The target is archaeal translation initiation factor 5A. The site is a patch of beta strands and neighbouring loops, approached by a 67-residue helical minibinder.

Target sequence: MKQQVEVKELKEGKYVLADDEPCVIKSIQKSKPGKHGSAKARIEAIGIFDGQKRSIISSVSAKTYVPIVERKSAQVLSISSNIAQLMDMETYTTFELTIPEDYKDRVTEGKDITYIEAMGKMKIDLR

Starting binder: SFRSFRDYRYELFLLQKELAENGGRVDPRIAAGLRRLLRALQNSPDRNEPRTRRMIAHIERLLAQFQ

A model of the two together, with the target as the first chain:
């Protein structure tokens, strides 16, 4: 799910879609290229799910999209290698997610974990 | 005796572990467990709570796969 906003509404630390990928905004630099031009924004962002750097240059009055980002809870049903089988705590549906190496010792069978979902993508996030 | 929602969720968790170990297939033993849990939820004082209704609906979807 996504929403349309104007570029001027974007702020560092918030989300944006870049090339249809949900991203966290790392910086926004605004400039006005002359007294007759509209203000421009240069947005630097990092993909939530792929970690890739992306840039957007656009008029501050232009439209863009932001993702709806949800933080959800799941219980760990089982673990095989670096993959956790999970049960969502609200819907009870089951699914598999890769356990990030940083969380390997913190994701154990029977525990509750947090995951992020945006634009049909999901990942474990224990922050 | 009265069971909490947390007890029902734990029972569903155990049944879904069994389901996963059975290759995602609902067999007669798993179906019997699901039906017992479903009956307990439907007879619970909390049966009309939104989270209980969602659990009931989910169990019904699992049981539909058995038929």
């Amino acid at each position: 799910m996504k929403q349309q906003v104007e570029v001027k509404e974007l702020k560092e630390g918030k989300y944006v879609l870049a090339d249809d990928e949900p991203c966290v905004i790392k910086s926004i630099q605004k400039s006005k290229p002359g007294k007759h031009g509209s203000a421009k924004a240069r947005i630097e962002a990092i993909g939530i799910f792929d970690g890739q750097k992306r840039s957007i240059i656009s008029s501050v009055s232009a439209k863009t999209y932001v993702p709806i980002v949800e933080r959800k809870s799941a219980q760990v049903l089982s673990i095989s290698s670096n993959i956790a089988q999970l049960m969502d705590m609200e819907t009870y549906t089951t699914f598999e997610l890769t356990i990030p190496e940083d969380y390997k010792d913190r994701v154990t069978e029977g525990k509750d974990i947090t995951y992020i979902e945006a634009m049909g993508k999901m990942k474990i996030d224990l922050r | 005796s009265f069971r909490s929602f947390r007890d029902y969720r734990y029972e569903l968790f155990l049944l879904q572990k069994e389901l996963a170990e059975n290759g995602g297939r609902v067999d007669p033993r798993i179906a019997a467990g699901l039906r017992r849990l479903l009956r307990a939820l439907q007879n619970s004082p909390d049966r009309n709570e939104p989270r209980t209704r969602r659990m009931i609906a989910h169990i019904e979807r699992l049981l539909a796969q058995f038929q």

From the binder's first helix, R9 meets target M89, F13 covers target Q75, V76, L77 and G110, and K17 pairs with target E109. Binder L12 and Q16 join R51, M55 and H58 of the third helix around target Y92, while binder R54 pairs with target E90. Throughout, residues numbered above 67 are the target's.

All structures and effects of edits are computed predictions, not measurements.

## Variant 1

The predicted verdict on R9K, L12Y and Q16K is greatly reduced binding. The binder can no longer be placed reliably. Losing the hydrogen bond from Q16 to the target's Y92 backbone, or crowding Y92 with a larger residue 12, may contribute.

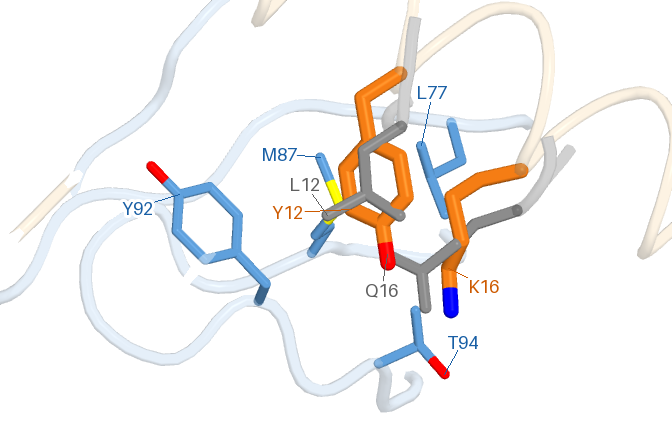
Q16K and L12Y near target M87, Y92 and T94, with old side chains gray, new ones orange and target residues blue. Here and below, any dashes link polar atoms that lie close in one sampled model; the text counts only contacts that most of the models share.

## Variant 2

The F2P, R9Y variant gains predicted affinity. Where R9 touches only target M89, tyrosine lies against Q75, M87, M89 and Y92 and hydrogen-bonds to the M87 backbone. Position 2 makes no lasting contact, so the likelier cause is an aromatic ring suiting this methionine-rich patch. This becomes the incumbent, the best design so far and the base for further edits.

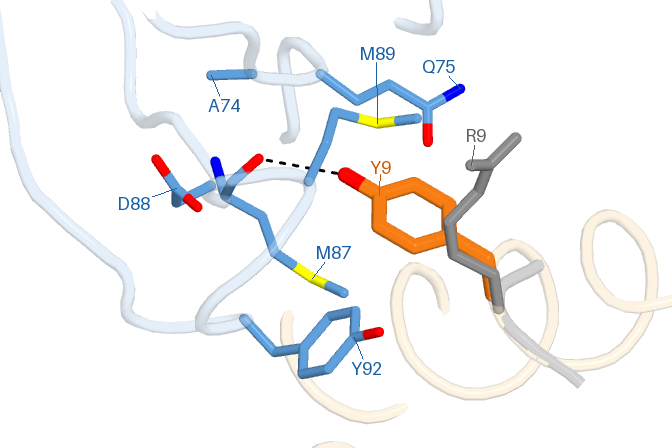
R9Y among target Q75, M87, M89 and Y92.

## Variant 3

Modelled binding with Y9R, K17R and A20R worsens sharply. No dependable complex emerges. Removing the ring from the target's M87 and M89 is a plausible cause, though the other arginines may contribute.

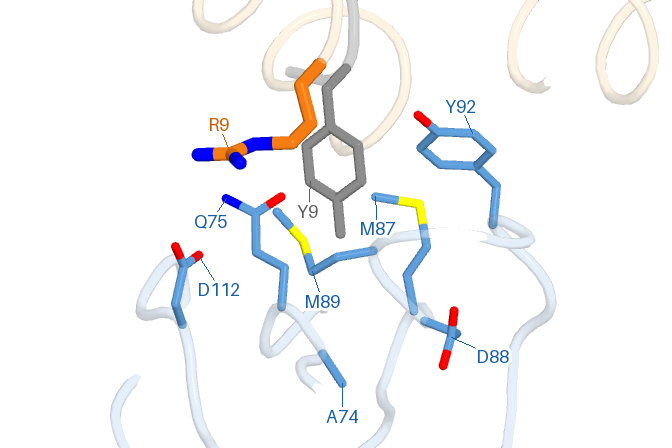
Y9R near target Q75, M87, M89 and Y92.

## Variant 4

The computed verdict on A20L is greatly improved binding. Alanine, on the first helix, only grazes target Q85, whereas leucine rests against it, probably burying more surface. Binder K17 gains a hydrogen bond to the L77 backbone, and Y9 switches its bond from M87 to Q75. A20L is carried forward.

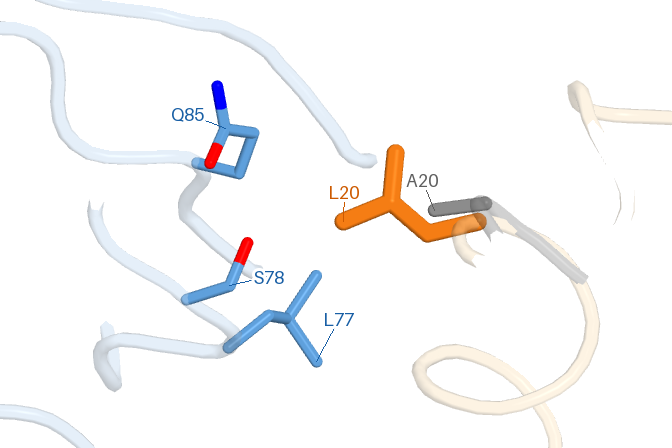
A20L beside target L77, S78 and Q85.

## Variant 5

The K17Y, L20Y, R51I variant loses much of its predicted affinity. Its placement is uncertain. Tyrosine cannot keep the salt bridge from K17 to target E109, and may be too bulky against Q85. Binder R51 bonds to Y92 through its own backbone, so that edit is harder to interpret.

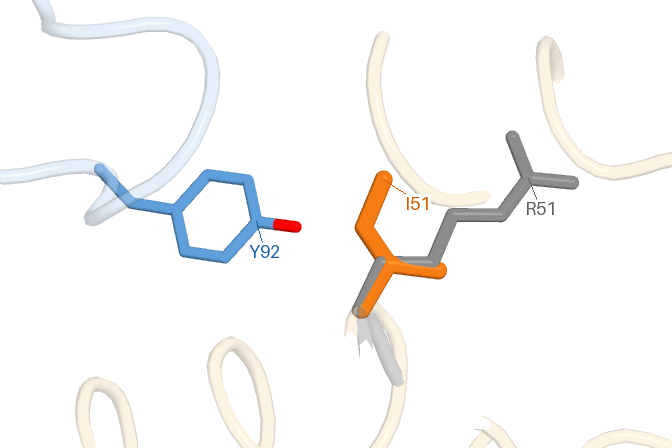
R51I beside target Y92, with the variant laid onto the incumbent's pose.

## Variant 6

Predicted binding with F5D and R61P worsens. Binder F5, early in the first helix, leans on target Y92, and aspartate gives up that contact. Position 61 stays off the target, but proline may distort the third helix, where H58 loses touch with T93.

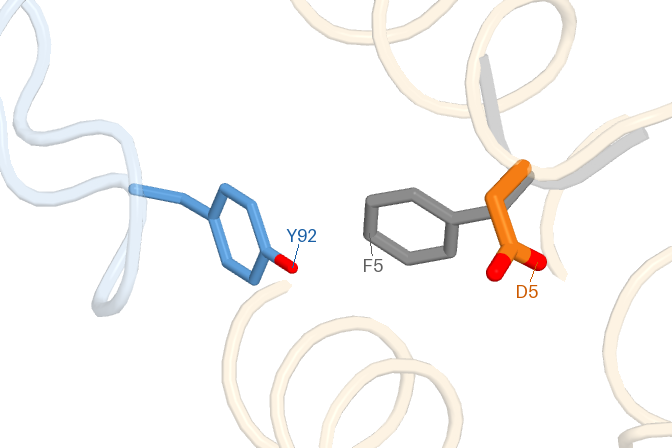
F5D near target Y92.

## Variant 7

For F5Q, Y9N and L12V, the modelled verdict is much weaker binding. All three positions lose target Y92, although N9 still hydrogen-bonds to Q75. The binder shifts, with F13 moving toward Q85 and T94. Large side chains around Y92 seem to hold the first helix in place.

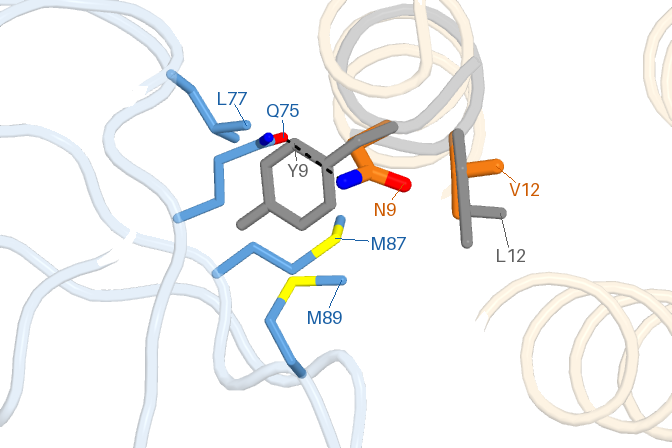
Y9N and L12V near target Q75, L77, M87 and M89, with the old binder laid onto the new pose.

## Variant 8

The Y9L, R54M, M55F variant suffers a large loss of computed affinity. No trustworthy pose remains. Leucine cannot hydrogen-bond to target Q75, methionine cannot form a salt bridge with E90, and phenylalanine may fit poorly against Y92. Any of these could matter.

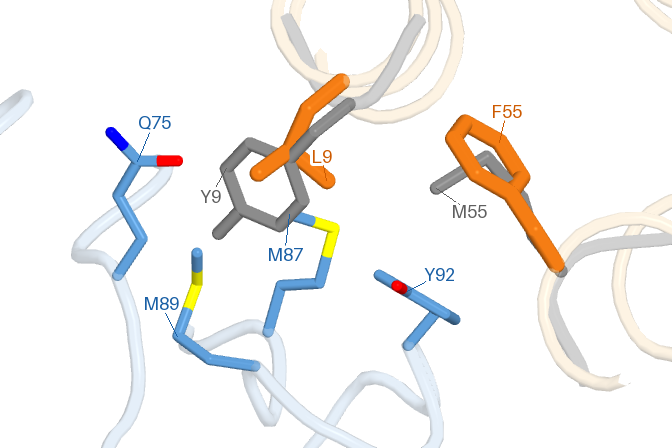
Y9L and M55F near target Q75, M87, M89 and Y92.

## Variant 9

Binding with F13L and R54H is predicted to worsen greatly. The docking becomes uncertain. Leucine offers less surface to the target strand at Q75 to L77, and histidine, short and mostly neutral, is probably a poor partner for E90.

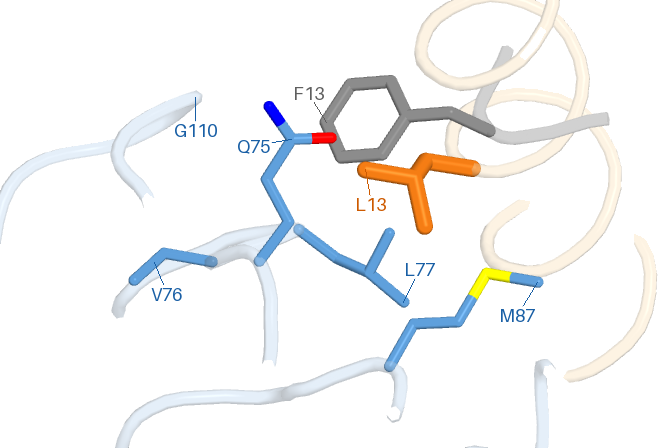
F13L over target Q75, V76, L77 and M87.

## Variant 10

The predicted verdict on F5W, L20I and R61K is reduced binding. W5 still meets target Y92, I20 keeps Q85 and adds L77, and K61 stays clear of the interface. The contacts do not explain the loss.

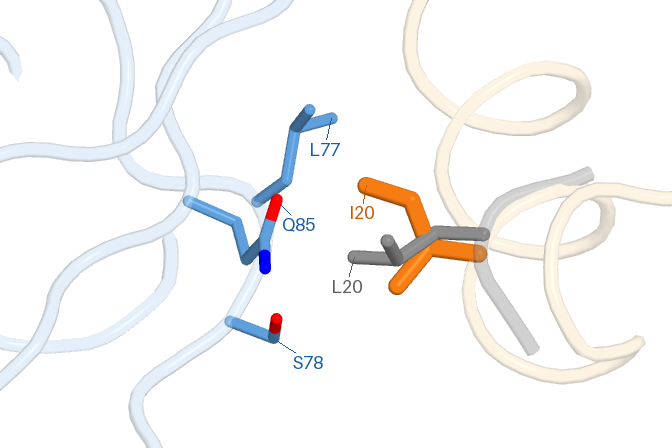
L20I beside target L77, S78 and Q85.

## Variant 11

The M55D variant loses a great deal of modelled affinity. This edit alone leaves the binder without a reliable pose. Methionine gives the ring of target Y92 a flexible, nonpolar neighbour, whereas aspartate is shorter and carries a charge that is probably costly to bury there.

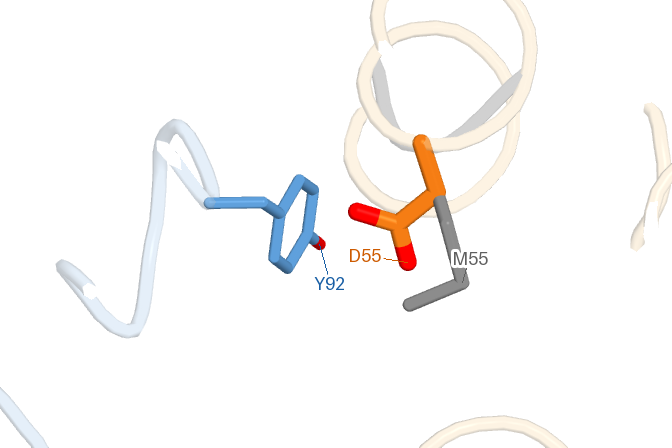
M55D beside target Y92, with the variant laid onto the incumbent's pose.

## Variant 12

Computed binding with Q16A and R54T falls steeply. Hydrogen bonds to the target backbone at Y92 and E90 disappear, along with the E90 salt bridge. A16 now touches L77 and T54 touches Y92, but such packing apparently cannot replace the polar links.

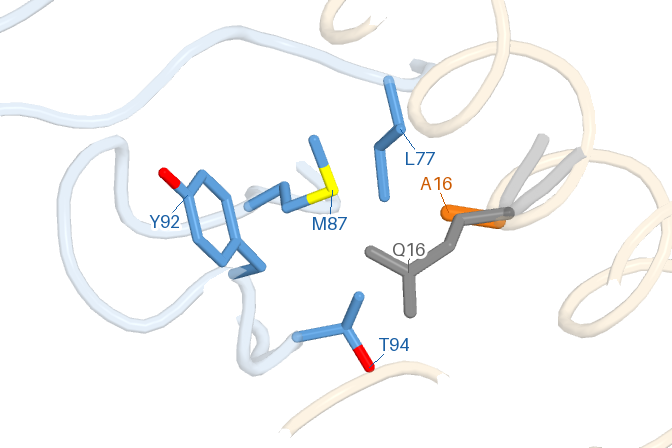
Q16A near target L77, M87, Y92 and T94.

## Variant 13

The predicted verdict on S4T is essentially unchanged binding. Neither side chain at this binder loop position engages the target steadily, and the edit is not kept.

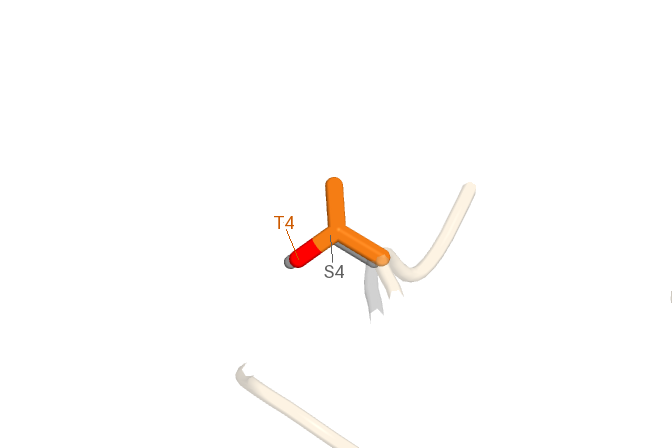
S4T, with no target residue close enough to draw.

## Variant 14

The L12F, Q16I variant loses predicted affinity. F12 keeps the leucine's partners, target M87 and Y92. I16 finds L77 and M87 but cannot hydrogen-bond to the Y92 backbone, which may be the main cost. Binder F5 also parts from Y92, and H58 from T93.

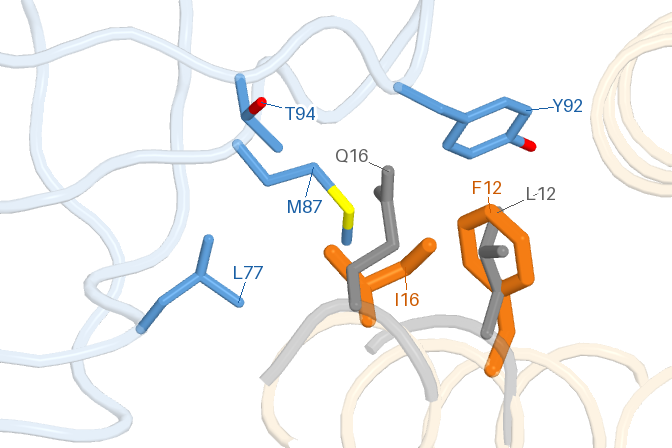
Q16I and L12F near target L77, M87, Y92 and T94.

## Variant 15

Modelled binding with Y9Q, F13M and L20H worsens greatly. Q9 retains only target M89, M13 lets go of V76 and M87, and H20 stays against Q85. A new salt bridge from binder R6 to target D112 seems too little to offset the lost aromatic packing.

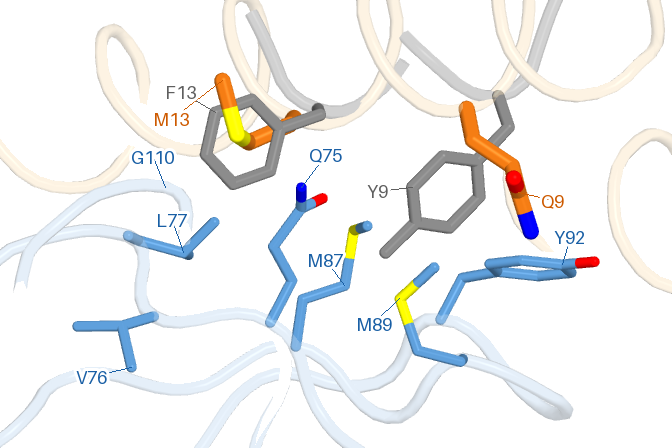
F13M and Y9Q near target Q75, V76, L77, M87 and M89.

## Variant 16

The computed verdict on R54F and M55I is severely reduced binding. The binder has no well-defined position. Phenylalanine cannot reproduce the arginine's polar bonds to target E90, and branched isoleucine may fit Y92 less well than methionine.

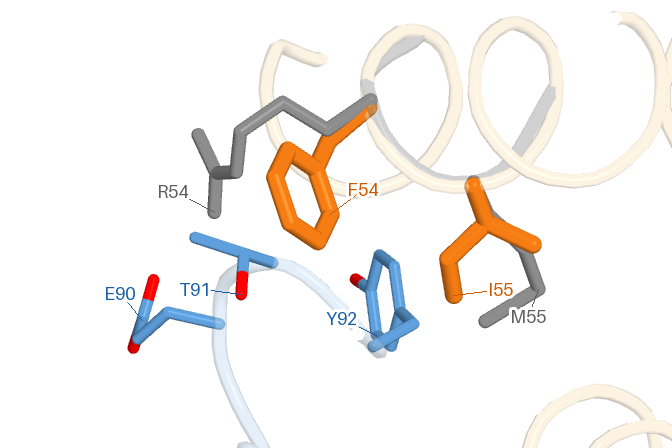
R54F and M55I near target E90, T91 and Y92, with the variant laid onto the incumbent's pose.

## Variant 17

The F13L, R51E variant is expected to lose affinity. L13 gives up target V76, E51 merely brushes Y92 without the backbone hydrogen bond, and packing thins at binder F5, Y9 and L12. The loss is milder than in variant 9, which shares F13L, suggesting that R54H is more damaging than R51E.

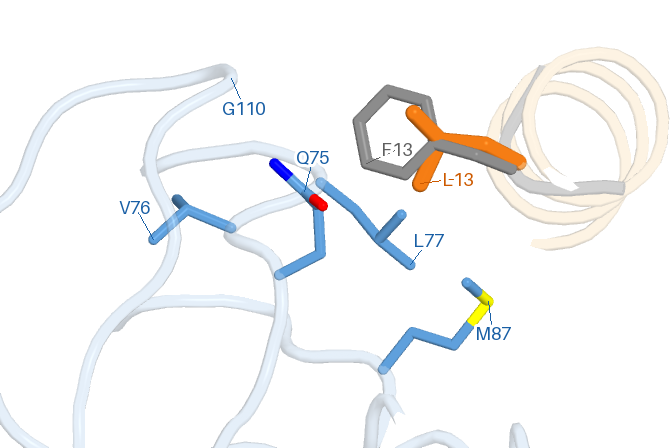
F13L beside target Q75, V76, L77 and M87.

## Variant 18

Predicted binding with D7E roughly holds. This first-helix position keeps its charge and has no lasting target contact. Binder L20 picks up target L77 without evident benefit, and the incumbent stays.

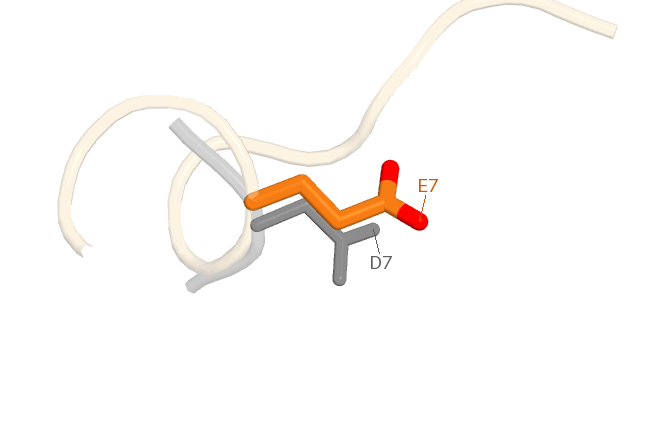
D7E, with no target residue in drawing range.

## Variant 19

The modelled verdict on L14E, E21R and S44A is improved binding. Positions 14 and 21 lie on the first helix and 44 in a loop, and none steadily contacts the target before or after. Binder L20 gains target L77, while K17 loses its hydrogen bond to that residue's backbone. These contacts do not explain the gain, which might arise within the binder's own fold. All three edits are kept.

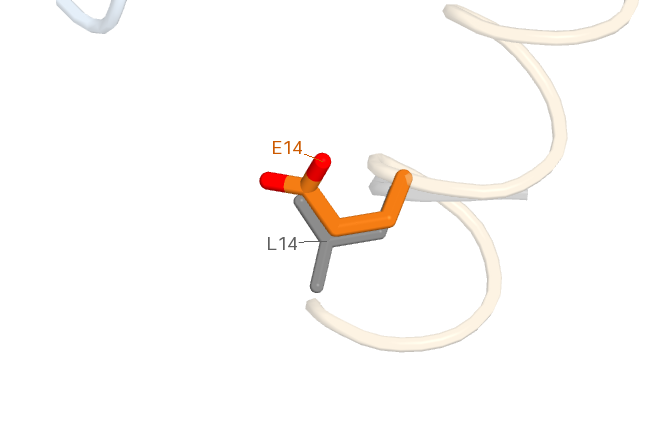
L14E, with no target residue near enough to show.

## What the target wants

The best design is variant 19, which carries F2P, R9Y, L14E, A20L, E21R and S44A. Its interface is modelled with confidence, and it is predicted to bind far better than the start.

Final binder: SPRSFRDYYYELFELQKELLRNGGRVDPRIAAGLRRLLRALQNAPDRNEPRTRRMIAHIERLLAQFQ

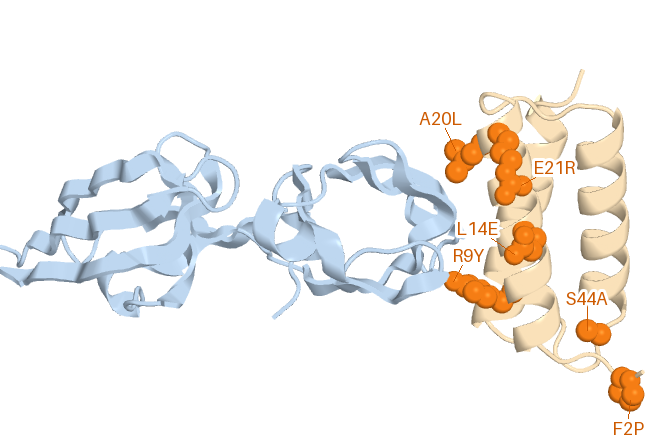
The final complex, with the target pale blue, the binder pale orange and side chains that differ from the start as orange spheres.

The predictions favor a binder that surrounds target Y92 and covers the adjacent strands. On the first helix, that means tyrosine at 9 against Q75, M87 and Y92, phenylalanine at 13 across Q75 to L77, and leucine at 20 reaching Q85. Binder F5, L12 and M55 supply nonpolar surface around Y92. Of these preferences, only those at 20 and 55 are isolated by single edits.

The favored designs also keep their polar links: binder Q16 and H58 hydrogen-bond to the target's Y92 backbone, the backbone of R51 bonds to Y92, and the positive R54 and K17 pair with target E90 and E109.

The predictions argue most directly against aspartate at 55. From combined edits, they also disfavor removing the rings at 9 and 13, replacing the arginine at 54, making 16 nonpolar or 5 polar, and putting proline in the third helix.